# Mutating an antibody Fv against integration host factor subunit alpha

The target was integration host factor subunit alpha from Acinetobacter baylyi: MTALTKADMADHLSELTSLNRREAKQMVELFFDEISQALIAGEHVKLSGFGNFELRDKRERPGRNPKTGEEIPISARRVVTFRAGQKFRQRVGTEQE

Starting Fv, with its heavy chain (HC) and light chain (LC) each numbered sequentially: VH: EVQLVQSGAEVKKPGASVKVSCKASGYDITKHDMHWVRQAPGQGLEWIGYIIQLLGYRTYRRKFQGRVTMTADTSTSTVYMELSSLRSEDTAVYYCARWKYGKRKGGLDYWGQGTLVTVSS VL: DVQVTQSPSSLSASVGDRVTITCRSSQSLDDDYDGFSLSWYLHKPGKAPQLLIYETSTRASGVPDRFSGSGSGTDFTLTISSLQPEDFATYYCQQHSFSPSTFGQGTKVEIK

Backbone model:
């Protein structure tokens, strides 16, 4: 199984349009940078027909130092999760090739 | 057969606008980008910009930024180029030309017959 | 902007002659992605331009095999192996490896 990369996306975009490879690469990079910047700023990202990137704040909780076994708190942190939309999940589960 | 048929010649005064149409037949304009190229008298070909209908994307050469707008009407298979604030140096034959799509890079494979725009006072 | 400069600006030749036109870019057209978007066009007064060569060396559909293109980096060439009466025209190269796309100044081929 191979993986689709940002470089592959840029190739496909350039093949389908008059965008040169540099412009296509820039557009792919800017797309993901927009998503990143929104999440860094504390906003959820909703992509209609595809899915949502959601932010969750995890509370401080008990933890343990794996080397010593001592209990130490796990600090609060922000976590990013992606949840595929229902329509998208349905397509992936039934459409092949 | 692919054909691009452009609107007729126009005579304009400085400061006016012109809108040139390019009607496509024999292919789907949502699958091929349209470029615009002009040739002033005694000069070579000059690229103006293109519209990617698939993406709703337009890009123009910097000297035309703010004066040119490219649009498309898919229901009539027609692409338009509007150039405003016309000057005498805008006198030229304006061509629409289709971008070749596929794995091999590029080239303008079909061209309209050209539209002469004359700007004179 | 990337400039492309053609030479010669004009030439006179006889039917049957081998004609070579060069196109030189102000910087390498290599874009690190396997390609040189360099095209050649034929243009006669009163007619629409006609695509001859794209991607440096690929002939467009219906273009006779007497037309060939080659080159890499900054230097590109259109060759007409045996000039025919219908080949009297102005020839243009165009690069699209960089935005904005640019055309050469043109090379006028005239009959002696």
């Amino acid at each position: 199984m191979t993986a689709l990369t940002k470089a592959d996306m840029a190739d496909h975009l350039s093949e389908l349009t008059s965008l040169n490879r540099r412009e296509a690469k820039q557009m792919v990079e800017l797309f993901f940078d927009e998503i990143s910047q929104a999440l860094i700023a504390g906003e959820h990202v909703k992509l209609s027909g595809f899915g949502n990137f959601e932010l969750r704040d995890k509370r401080e909780r008990p933890g343990r130092n794996p080397k010593t076994g001592e209990e130490i708190p796990i600090s609060a942190r922000r976590v990013v999760t992606f949840r595929a939309g229902q329509k998208f999940r349905q397509r992936v589960g039934t459409e092949q090739e | 057969e692919v054909q691009l048929v452009q609107s007729g010649a126009e005579v304009k005064k400085p400061g006016a606008s012109v809108k040139v149409s390019c009607k496509a037949s024999g292919y789907d304009i949502t699958k091929h980008d349209m470029h615009w190229v002009r040739q002033a008298p005694g000069q070579g070909l000059e690229w103006i910009g293109y519209i990617i209908q698939l993406l709703g994307y337009r890009t123009y050469r910097r000297k035309f930024q703010g004066r040119v707008t490219m649009t498309a009407d898919t229901s009539t298979s027609t692409v338009y180029m509007e150039l405003s604030s016309l000057r005498s140096e805008d006198t030229a034959v304006y061509y629409c030309a289709r971008w070749k799509y596929g794995k091999r890079k590029g080239g303008l494979d079909y061209w309209g017959q050209g539209t002469l725009v004359t700007v004179s006072s | 902007d990337v400039q492309v400069t053609q030479s010669p600006s004009s030439l006179s030749a006889s039917v049957g002659d081998r004609v070579t036109i060069t196109c030189r870019s102000s910087q390498s057209l290599d874009d690190d992605y396997d390609g040189f978007s360099l095209s050649w066009y034929l243009h006669k007064p009163g007619k629409a331009p006609q695509l001859l060569i794209y991607e440096t060396s690929t002939r467009a559909s219906g273009v006779p095999d007497r037309f060939s293109g080659s080159g890499s980096g900054t230097d590109f060439t259109l060759t007409i192996s045996s000039l025919q009466p219908e080949d009297f025209a102005t020839y243009y190269c165009q690069q699209h490896s960089f935005s904005p796309s640019t055309f050469g100044q043109g090379t006028k081929v005239e009959i002696k």

All structures and binding effects described here were computed, not measured.

## Round 1: HC Asn55 and Tyr103

With asparagine in place of HC Leu55 and tyrosine in place of HC Lys103, predicted binding worsened. Leu55 had grazed target Leu13, Thr17 and Leu19, and Lys103 had brushed target Glu15. The variant had no reliable pose to show whether those light contacts mattered, and the starting Fv remained the working design.

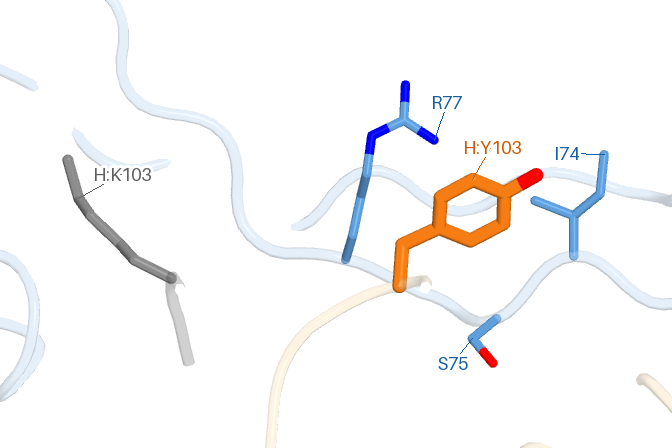
Tyrosine (orange) in place of HC Lys103 (gray), with target Ile74, Ser75 and Arg77 (blue) and the old binder overlaid on the new pose. Dashes in these pictures mark polar contacts in a single prediction; only those that persist from model to model count as bonds in the text.

## Round 2: HC Ile54 and Pro103, LC Asn97

Our model estimated that isoleucine in place of HC Leu54, proline in place of HC Lys103 and asparagine in place of LC Ser97 left binding about the same. Ser97 had hydrogen-bonded to target Asn20 and Arg22 through its backbone, which asparagine could also supply, although the new pose was uncertain. None was kept.

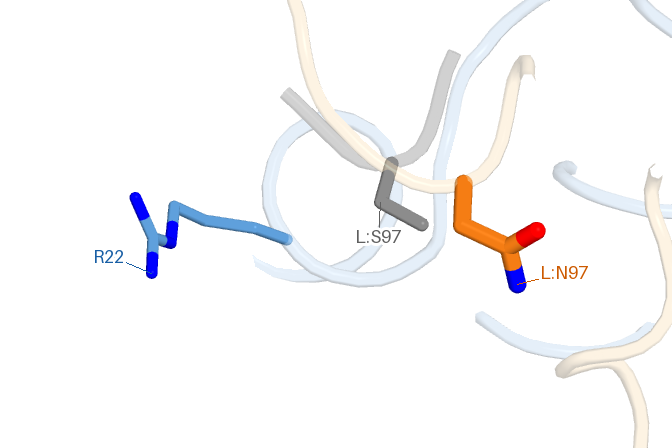
Asparagine in place of LC Ser97, with target Arg22.

## Round 3: HC Arg103, LC Gln97

Carrying arginine in place of HC Lys103 and glutamine in place of LC Ser97, the binder was predicted to be weaker than the working design and was dropped. Both mutations preserved charge, and without a dependable pose the loss went unexplained.

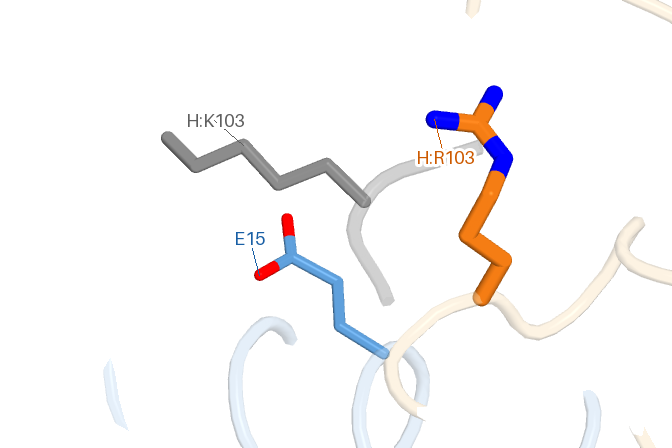
Arginine in place of HC Lys103, with target Glu15 and the old binder overlaid.

## Round 4: HC Thr35, LC Gln30 and His99

The variant with threonine in place of HC His35, glutamine in place of LC Asp30 and histidine in place of LC Ser99 was predicted to bind less strongly. His35 had hydrogen-bonded to target Ser18, and Ser99 to target Glu23. The discarded variant may have lost these bonds, but its contacts were unresolved.

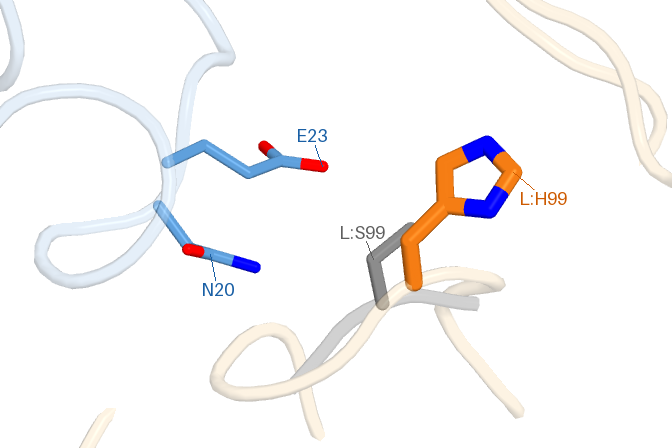
Histidine in place of LC Ser99, with target Asn20 and Glu23.

## Round 5: HC Thr33, LC Trp31

Threonine in place of HC Asp33 with tryptophan in place of LC Asp31 was unfavorable for modelled binding, so neither stayed. Asp33 had hydrogen-bonded to both the backbone and side chain of target Ser18. Threonine's single hydroxyl may have been a poor substitute for a carboxylate, though no reliable pose confirmed this.

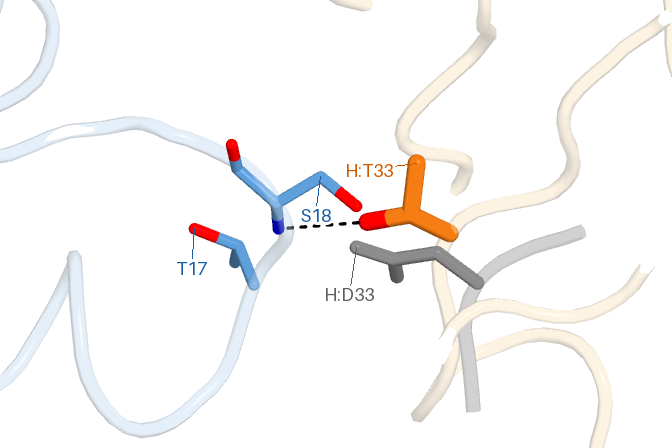
Threonine in place of HC Asp33, with target Thr17 and Ser18.

## Round 6: HC Leu99, LC Glu31 and Glu98

With leucine in place of HC Trp99 and glutamate in place of both LC Asp31 and LC Phe98, predicted binding probably worsened. Trp99 had hydrogen-bonded to the backbone of target Thr17, and Phe98 had rested against target Arg22. The new contacts were unclear, and the working design stood.

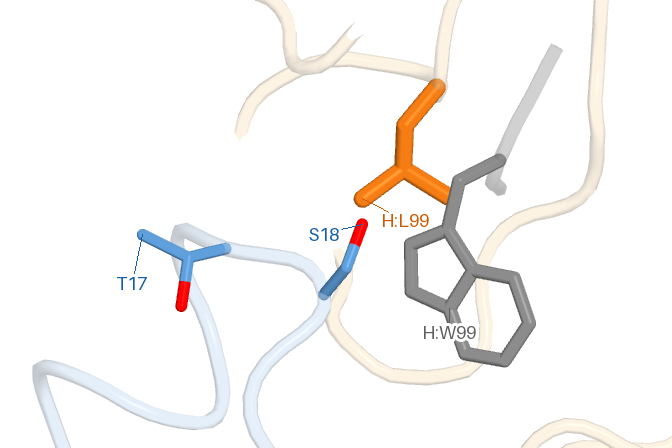
Leucine in place of HC Trp99, with target Thr17 and Ser18.

## Round 7: HC Asp50 and His102, LC Tyr97

Our model estimated that aspartate in place of HC Tyr50, histidine in place of HC Gly102 and tyrosine in place of LC Ser97 diminished binding. Tyr50 had hydrogen-bonded to target Ser18 and Glu23, so an aspartate there might have been repelled by Glu23. The pose was doubtful, and the set was dropped.

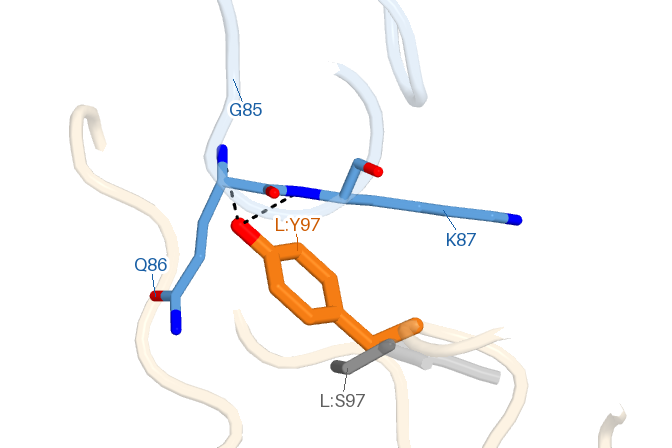
Tyrosine in place of LC Ser97, with target Gly85, Gln86 and Lys87 and the old binder overlaid.

## Round 8: HC Gln33 and Arg101, LC Tyr96

Carrying glutamine in place of HC Asp33, arginine in place of HC Tyr101 and tyrosine in place of LC His96, the binder lost predicted affinity and was set aside. Asp33 and His96 had both hydrogen-bonded to the backbone of target Ser18. Replacing them perhaps loosened that grip, though the variant could not be placed reliably.

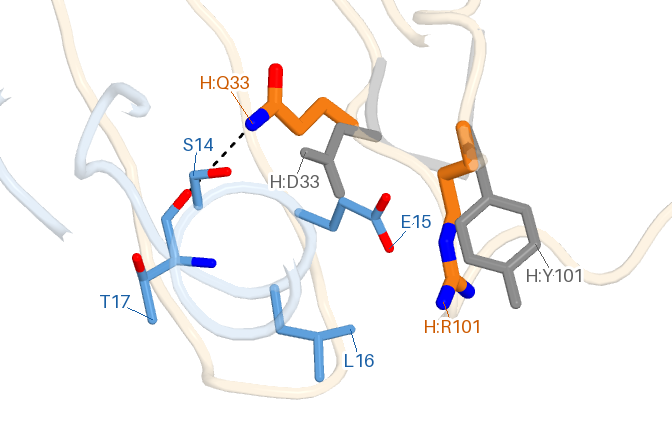
Glutamine and arginine in place of HC Asp33 and Tyr101, with target Ser14 through Thr17 and the old binder overlaid.

## Round 9: HC Thr99 and Arg102, LC Glu33

The variant with threonine in place of HC Trp99, arginine in place of HC Gly102 and glutamate in place of LC Tyr33 was computed to bind less strongly and was rejected. Trp99 had lain against target Ser18, and Tyr33 against target Arg21. An uncertain pose left the cause open.

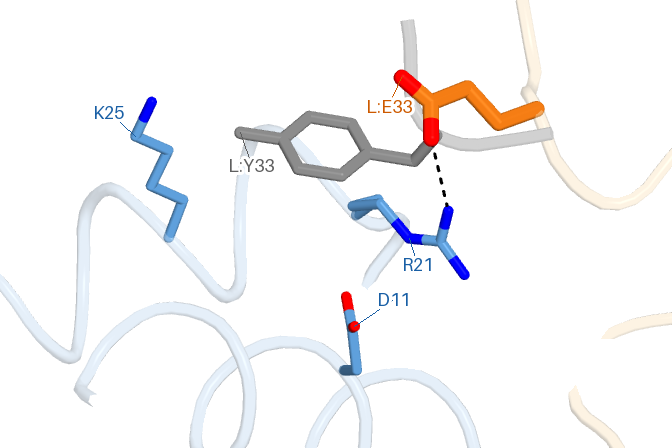
Glutamate in place of LC Tyr33, with target Asp11, Arg21 and Lys25.

## Round 10: HC Ser55, Leu57 and Asp105

Serine in place of HC Leu55, leucine in place of HC Tyr57 and aspartate in place of HC Lys105 were together unfavorable for predicted binding. Tyr57 had covered target Leu19 and Met27, and Lys105 had hydrogen-bonded to target Ser14. Smaller side chains may have buried less nonpolar surface, but no clear pose emerged. None was retained.

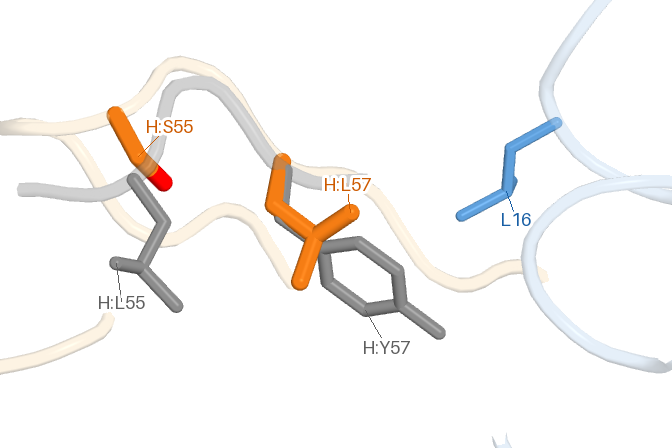
Leucine and serine in place of HC Tyr57 and Leu55, with target Leu16 and the old binder overlaid.

## Round 11: HC Asn50, Tyr52 and Arg103

With asparagine in place of HC Tyr50, tyrosine in place of HC Ile52 and arginine in place of HC Lys103, computed binding worsened. Ile52 had fitted against target Thr17 and Leu19, where a ring might have been too bulky. The pose was too uncertain to tell, and the working design stayed.

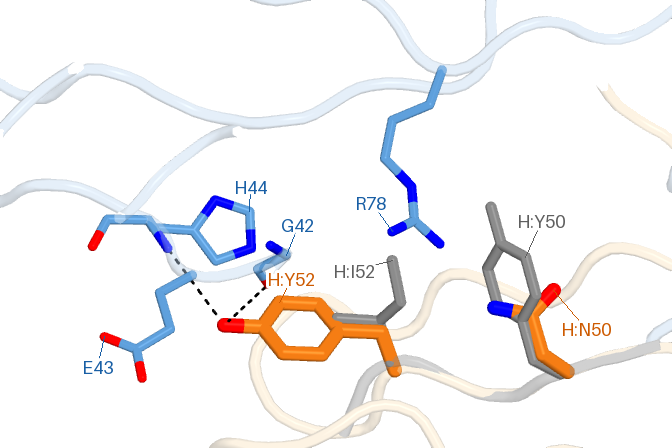
Tyrosine and asparagine in place of HC Ile52 and Tyr50, with target Gly42, Glu43, His44 and Arg78 and the old binder overlaid.

## Round 12: HC Phe50 and Lys99, LC Tyr31

Our model estimated that phenylalanine in place of HC Tyr50, lysine in place of HC Trp99 and tyrosine in place of LC Asp31 barely changed binding. Tyr50's hydroxyl and Trp99's ring therefore seemed dispensable here, unless the unresolved new contacts compensated. The set was not adopted.

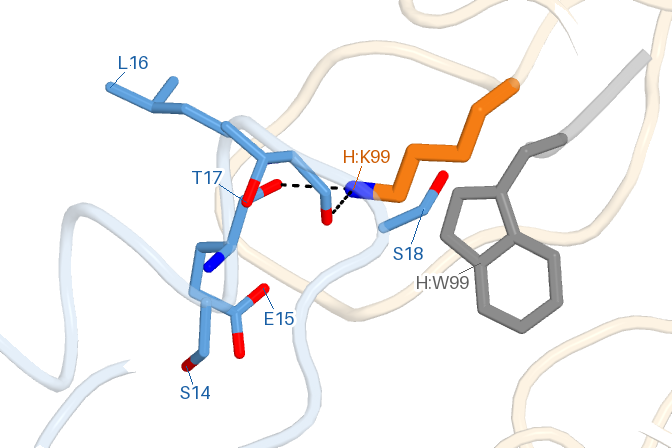
Lysine in place of HC Trp99, with target Ser14 through Ser18.

## Round 13: HC Pro101 and Arg105, LC Asn97

Carrying proline in place of HC Tyr101, arginine in place of HC Lys105 and asparagine in place of LC Ser97, the binder was greatly improved in predicted binding and became the working design. Arg105 kept the hydrogen bond to target Ser14 and added one to the backbone of target Leu19, as arginine's multiple donors allow. Pro101 still touched target Leu16, and Asn97 preserved serine's backbone bonds.

Elsewhere, HC Lys103 settled against target Glu15, while HC His35 lost its packing against target Ser18. Proline may have stiffened the third HC loop in a useful shape, but no single mutation could be credited.

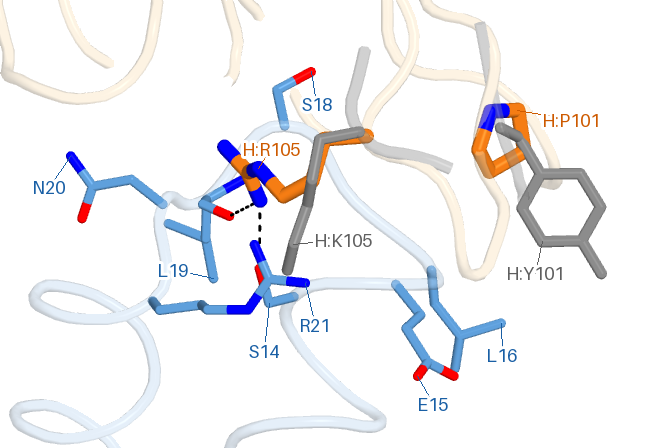
Arginine and proline in place of HC Lys105 and Tyr101, with target residues including Ser14, Leu16 and Leu19.

## Round 14: HC Lys54, LC His97

The variant with lysine in place of HC Leu54 and histidine in place of LC Asn97 was expected to bind about as strongly and was not kept. Neither residue at HC position 54 steadily touched the target. His97 retained the backbone bond to target Asn20 but lost that to Arg22, perhaps offset by rearranged contacts around HC Arg105.

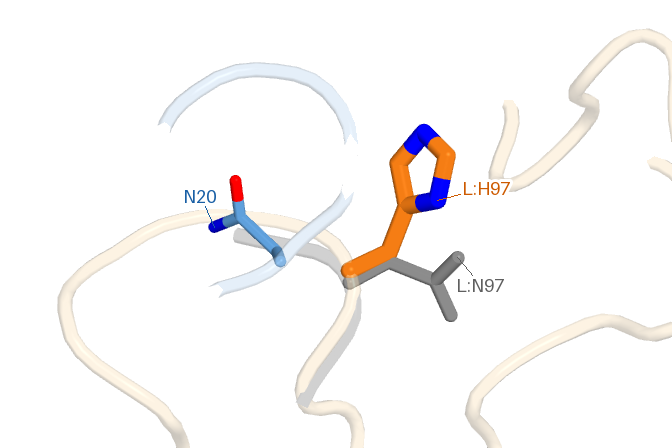
Histidine in place of LC Asn97, with target Asn20.

## Round 15: HC Thr55 and Asn103, LC Asp33

Threonine in place of HC Leu55, asparagine in place of HC Lys103 and aspartate in place of LC Tyr33 were unfavorable for modelled binding and were discarded. In the working design, Tyr33 hydrogen-bonded to target Asp11 and leaned on target Arg21. The shorter aspartate held neither, possibly repelled by Asp11, which also ended up near LC Asp34. Asn103 only skimmed target Glu15, and neighboring HC residues lost contacts too.

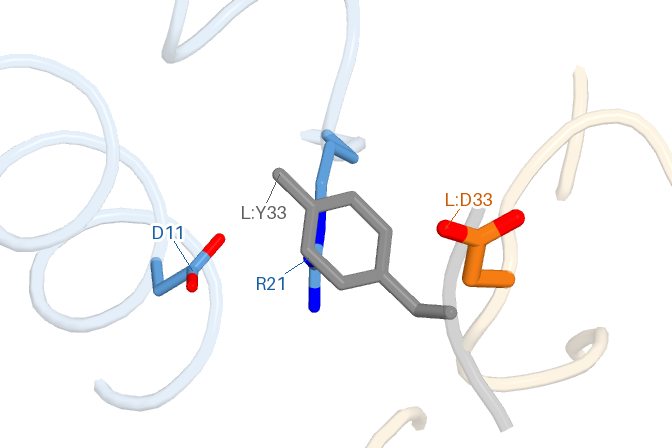
Aspartate in place of LC Tyr33, with target Asp11 and Arg21.

## Round 16: HC Lys99, Val101 and Tyr102

With lysine in place of HC Trp99, valine in place of HC Pro101 and tyrosine in place of HC Gly102, predicted binding worsened sharply. Gly102 had made a backbone-to-backbone hydrogen bond with target Glu15. Removing both proline and glycine may have reshaped the loop, though the rejected variant gave no trustworthy pose.

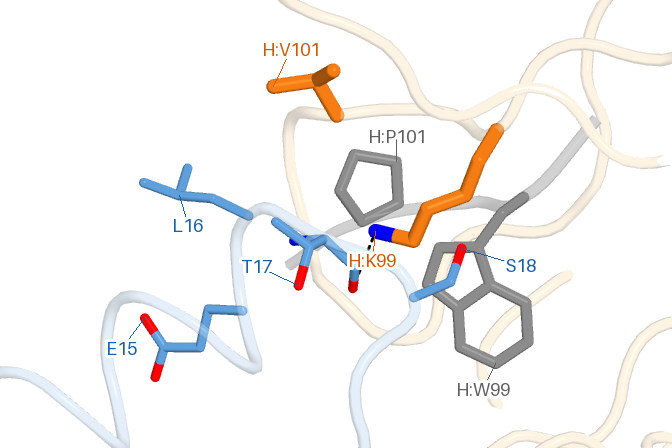
Lysine and valine in place of HC Trp99 and Pro101, with target Glu15 through Ser18.

## Round 17: LC Gly34, Leu37 and Thr99

Our model estimated that glycine in place of LC Asp34, leucine in place of LC Ser37 and threonine in place of LC Ser99 boosted binding slightly. Thr99 hydrogen-bonded to target Asn20 and Glu23, which serine only grazed in the working design. Leu37 added packing against Asn20, while Gly34 made no steady contact. HC Arg105 lost its bond to target Leu19, perhaps limiting the gain. All three were carried forward.

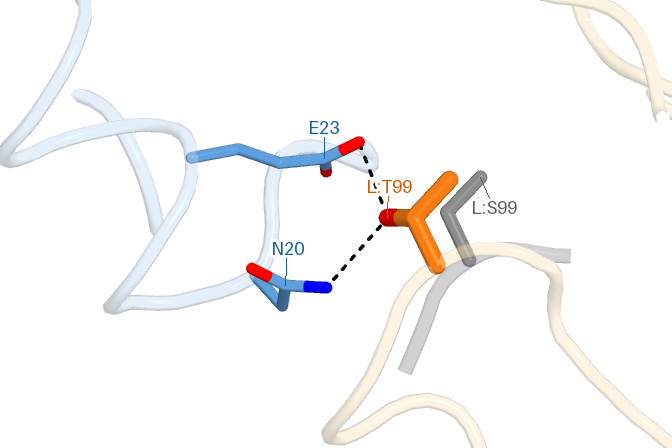
Threonine in place of LC Ser99, with target Asn20 and Glu23.

## Round 18: LC Lys33 and Asp35

Carrying lysine in place of LC Tyr33 and aspartate in place of LC Gly35, the binder improved in predicted binding and became the working design. Lys33 gave up tyrosine's hydrogen bond to target Arg21 but still lay against it, and formed a salt bridge with target Asp11. Asp35 had no steady target contact, making the charge pair a plausible explanation, though it was not tested alone.

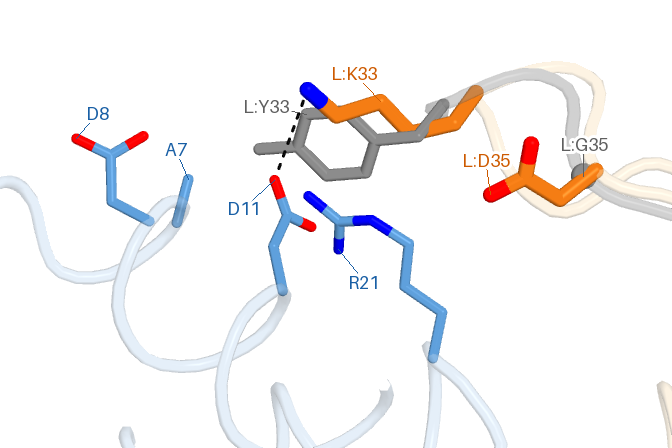
Lysine and aspartate in place of LC Tyr33 and Gly35, with target Ala7, Asp8, Asp11 and Arg21.

## Round 19: HC His105, LC Thr96

The variant with histidine in place of HC Arg105 and threonine in place of LC His96 was predicted to bind slightly less strongly and was dropped. The shorter side chains lost hydrogen bonds to the target backbone at Ser14 and Ser18, respectively, and HC Lys103 lost its salt bridge with target Glu15. A new bridge between LC Asp32 and target Arg21 may have softened the cost.

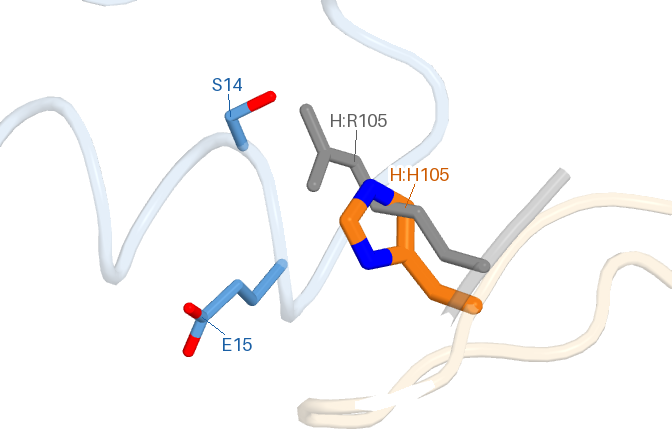
Histidine in place of HC Arg105, with target Ser14 and Glu15.

## The final design and what the target favored

The best design combined the mutations of rounds 13, 17 and 18: VH: EVQLVQSGAEVKKPGASVKVSCKASGYDITKHDMHWVRQAPGQGLEWIGYIIQLLGYRTYRRKFQGRVTMTADTSTSTVYMELSSLRSEDTAVYYCARWKPGKRRGGLDYWGQGTLVTVSS VL: DVQVTQSPSSLSASVGDRVTITCRSSQSLDDDKGDFLLSWYLHKPGKAPQLLIYETSTRASGVPDRFSGSGSGTDFTLTISSLQPEDFATYYCQQHNFTPSTFGQGTKVEIK

It was predicted to bind far better than the starting Fv, with moderate confidence in its modelled interface.

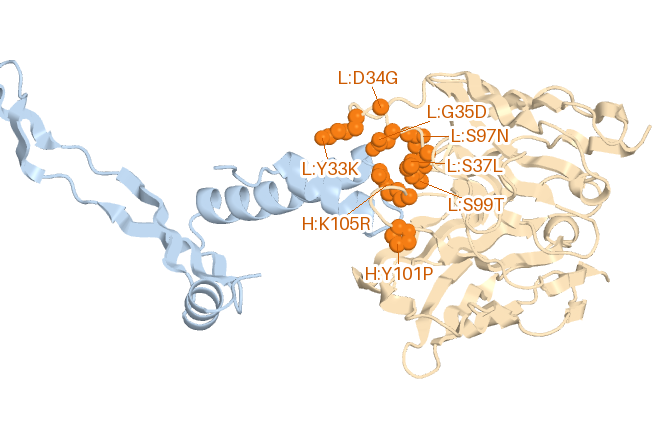
The final complex, with the target pale blue, the binder pale orange and the mutated side chains as orange spheres.

The predictions favored hydrogen-bonding groups around the target's Thr17 to Asn20 loop. HC Asp33, His35 and Tyr50 and LC His96 held target Ser18, while HC Ile52, Tyr57 and Trp99 supplied nonpolar surface against the loop and nearby target Met27.

Along the flanking helices, they favored, in combination, HC Pro101 against target Leu16, HC Gly102 and Lys103 at target Glu15, and a long donor, HC Arg105, reaching target Ser14. They also favored a positive LC Lys33 beside target Asp11 and a small hydroxyl side chain, LC Thr99, at target Glu23. LC Asn97 bonded through its backbone, and the ring of LC Phe98 covered target Arg22.

The changes to avoid, judged only from grouped mutations, were acidic residues at LC position 33, replacement of HC Asp33 or LC His96, and bulky side chains in place of HC Gly102.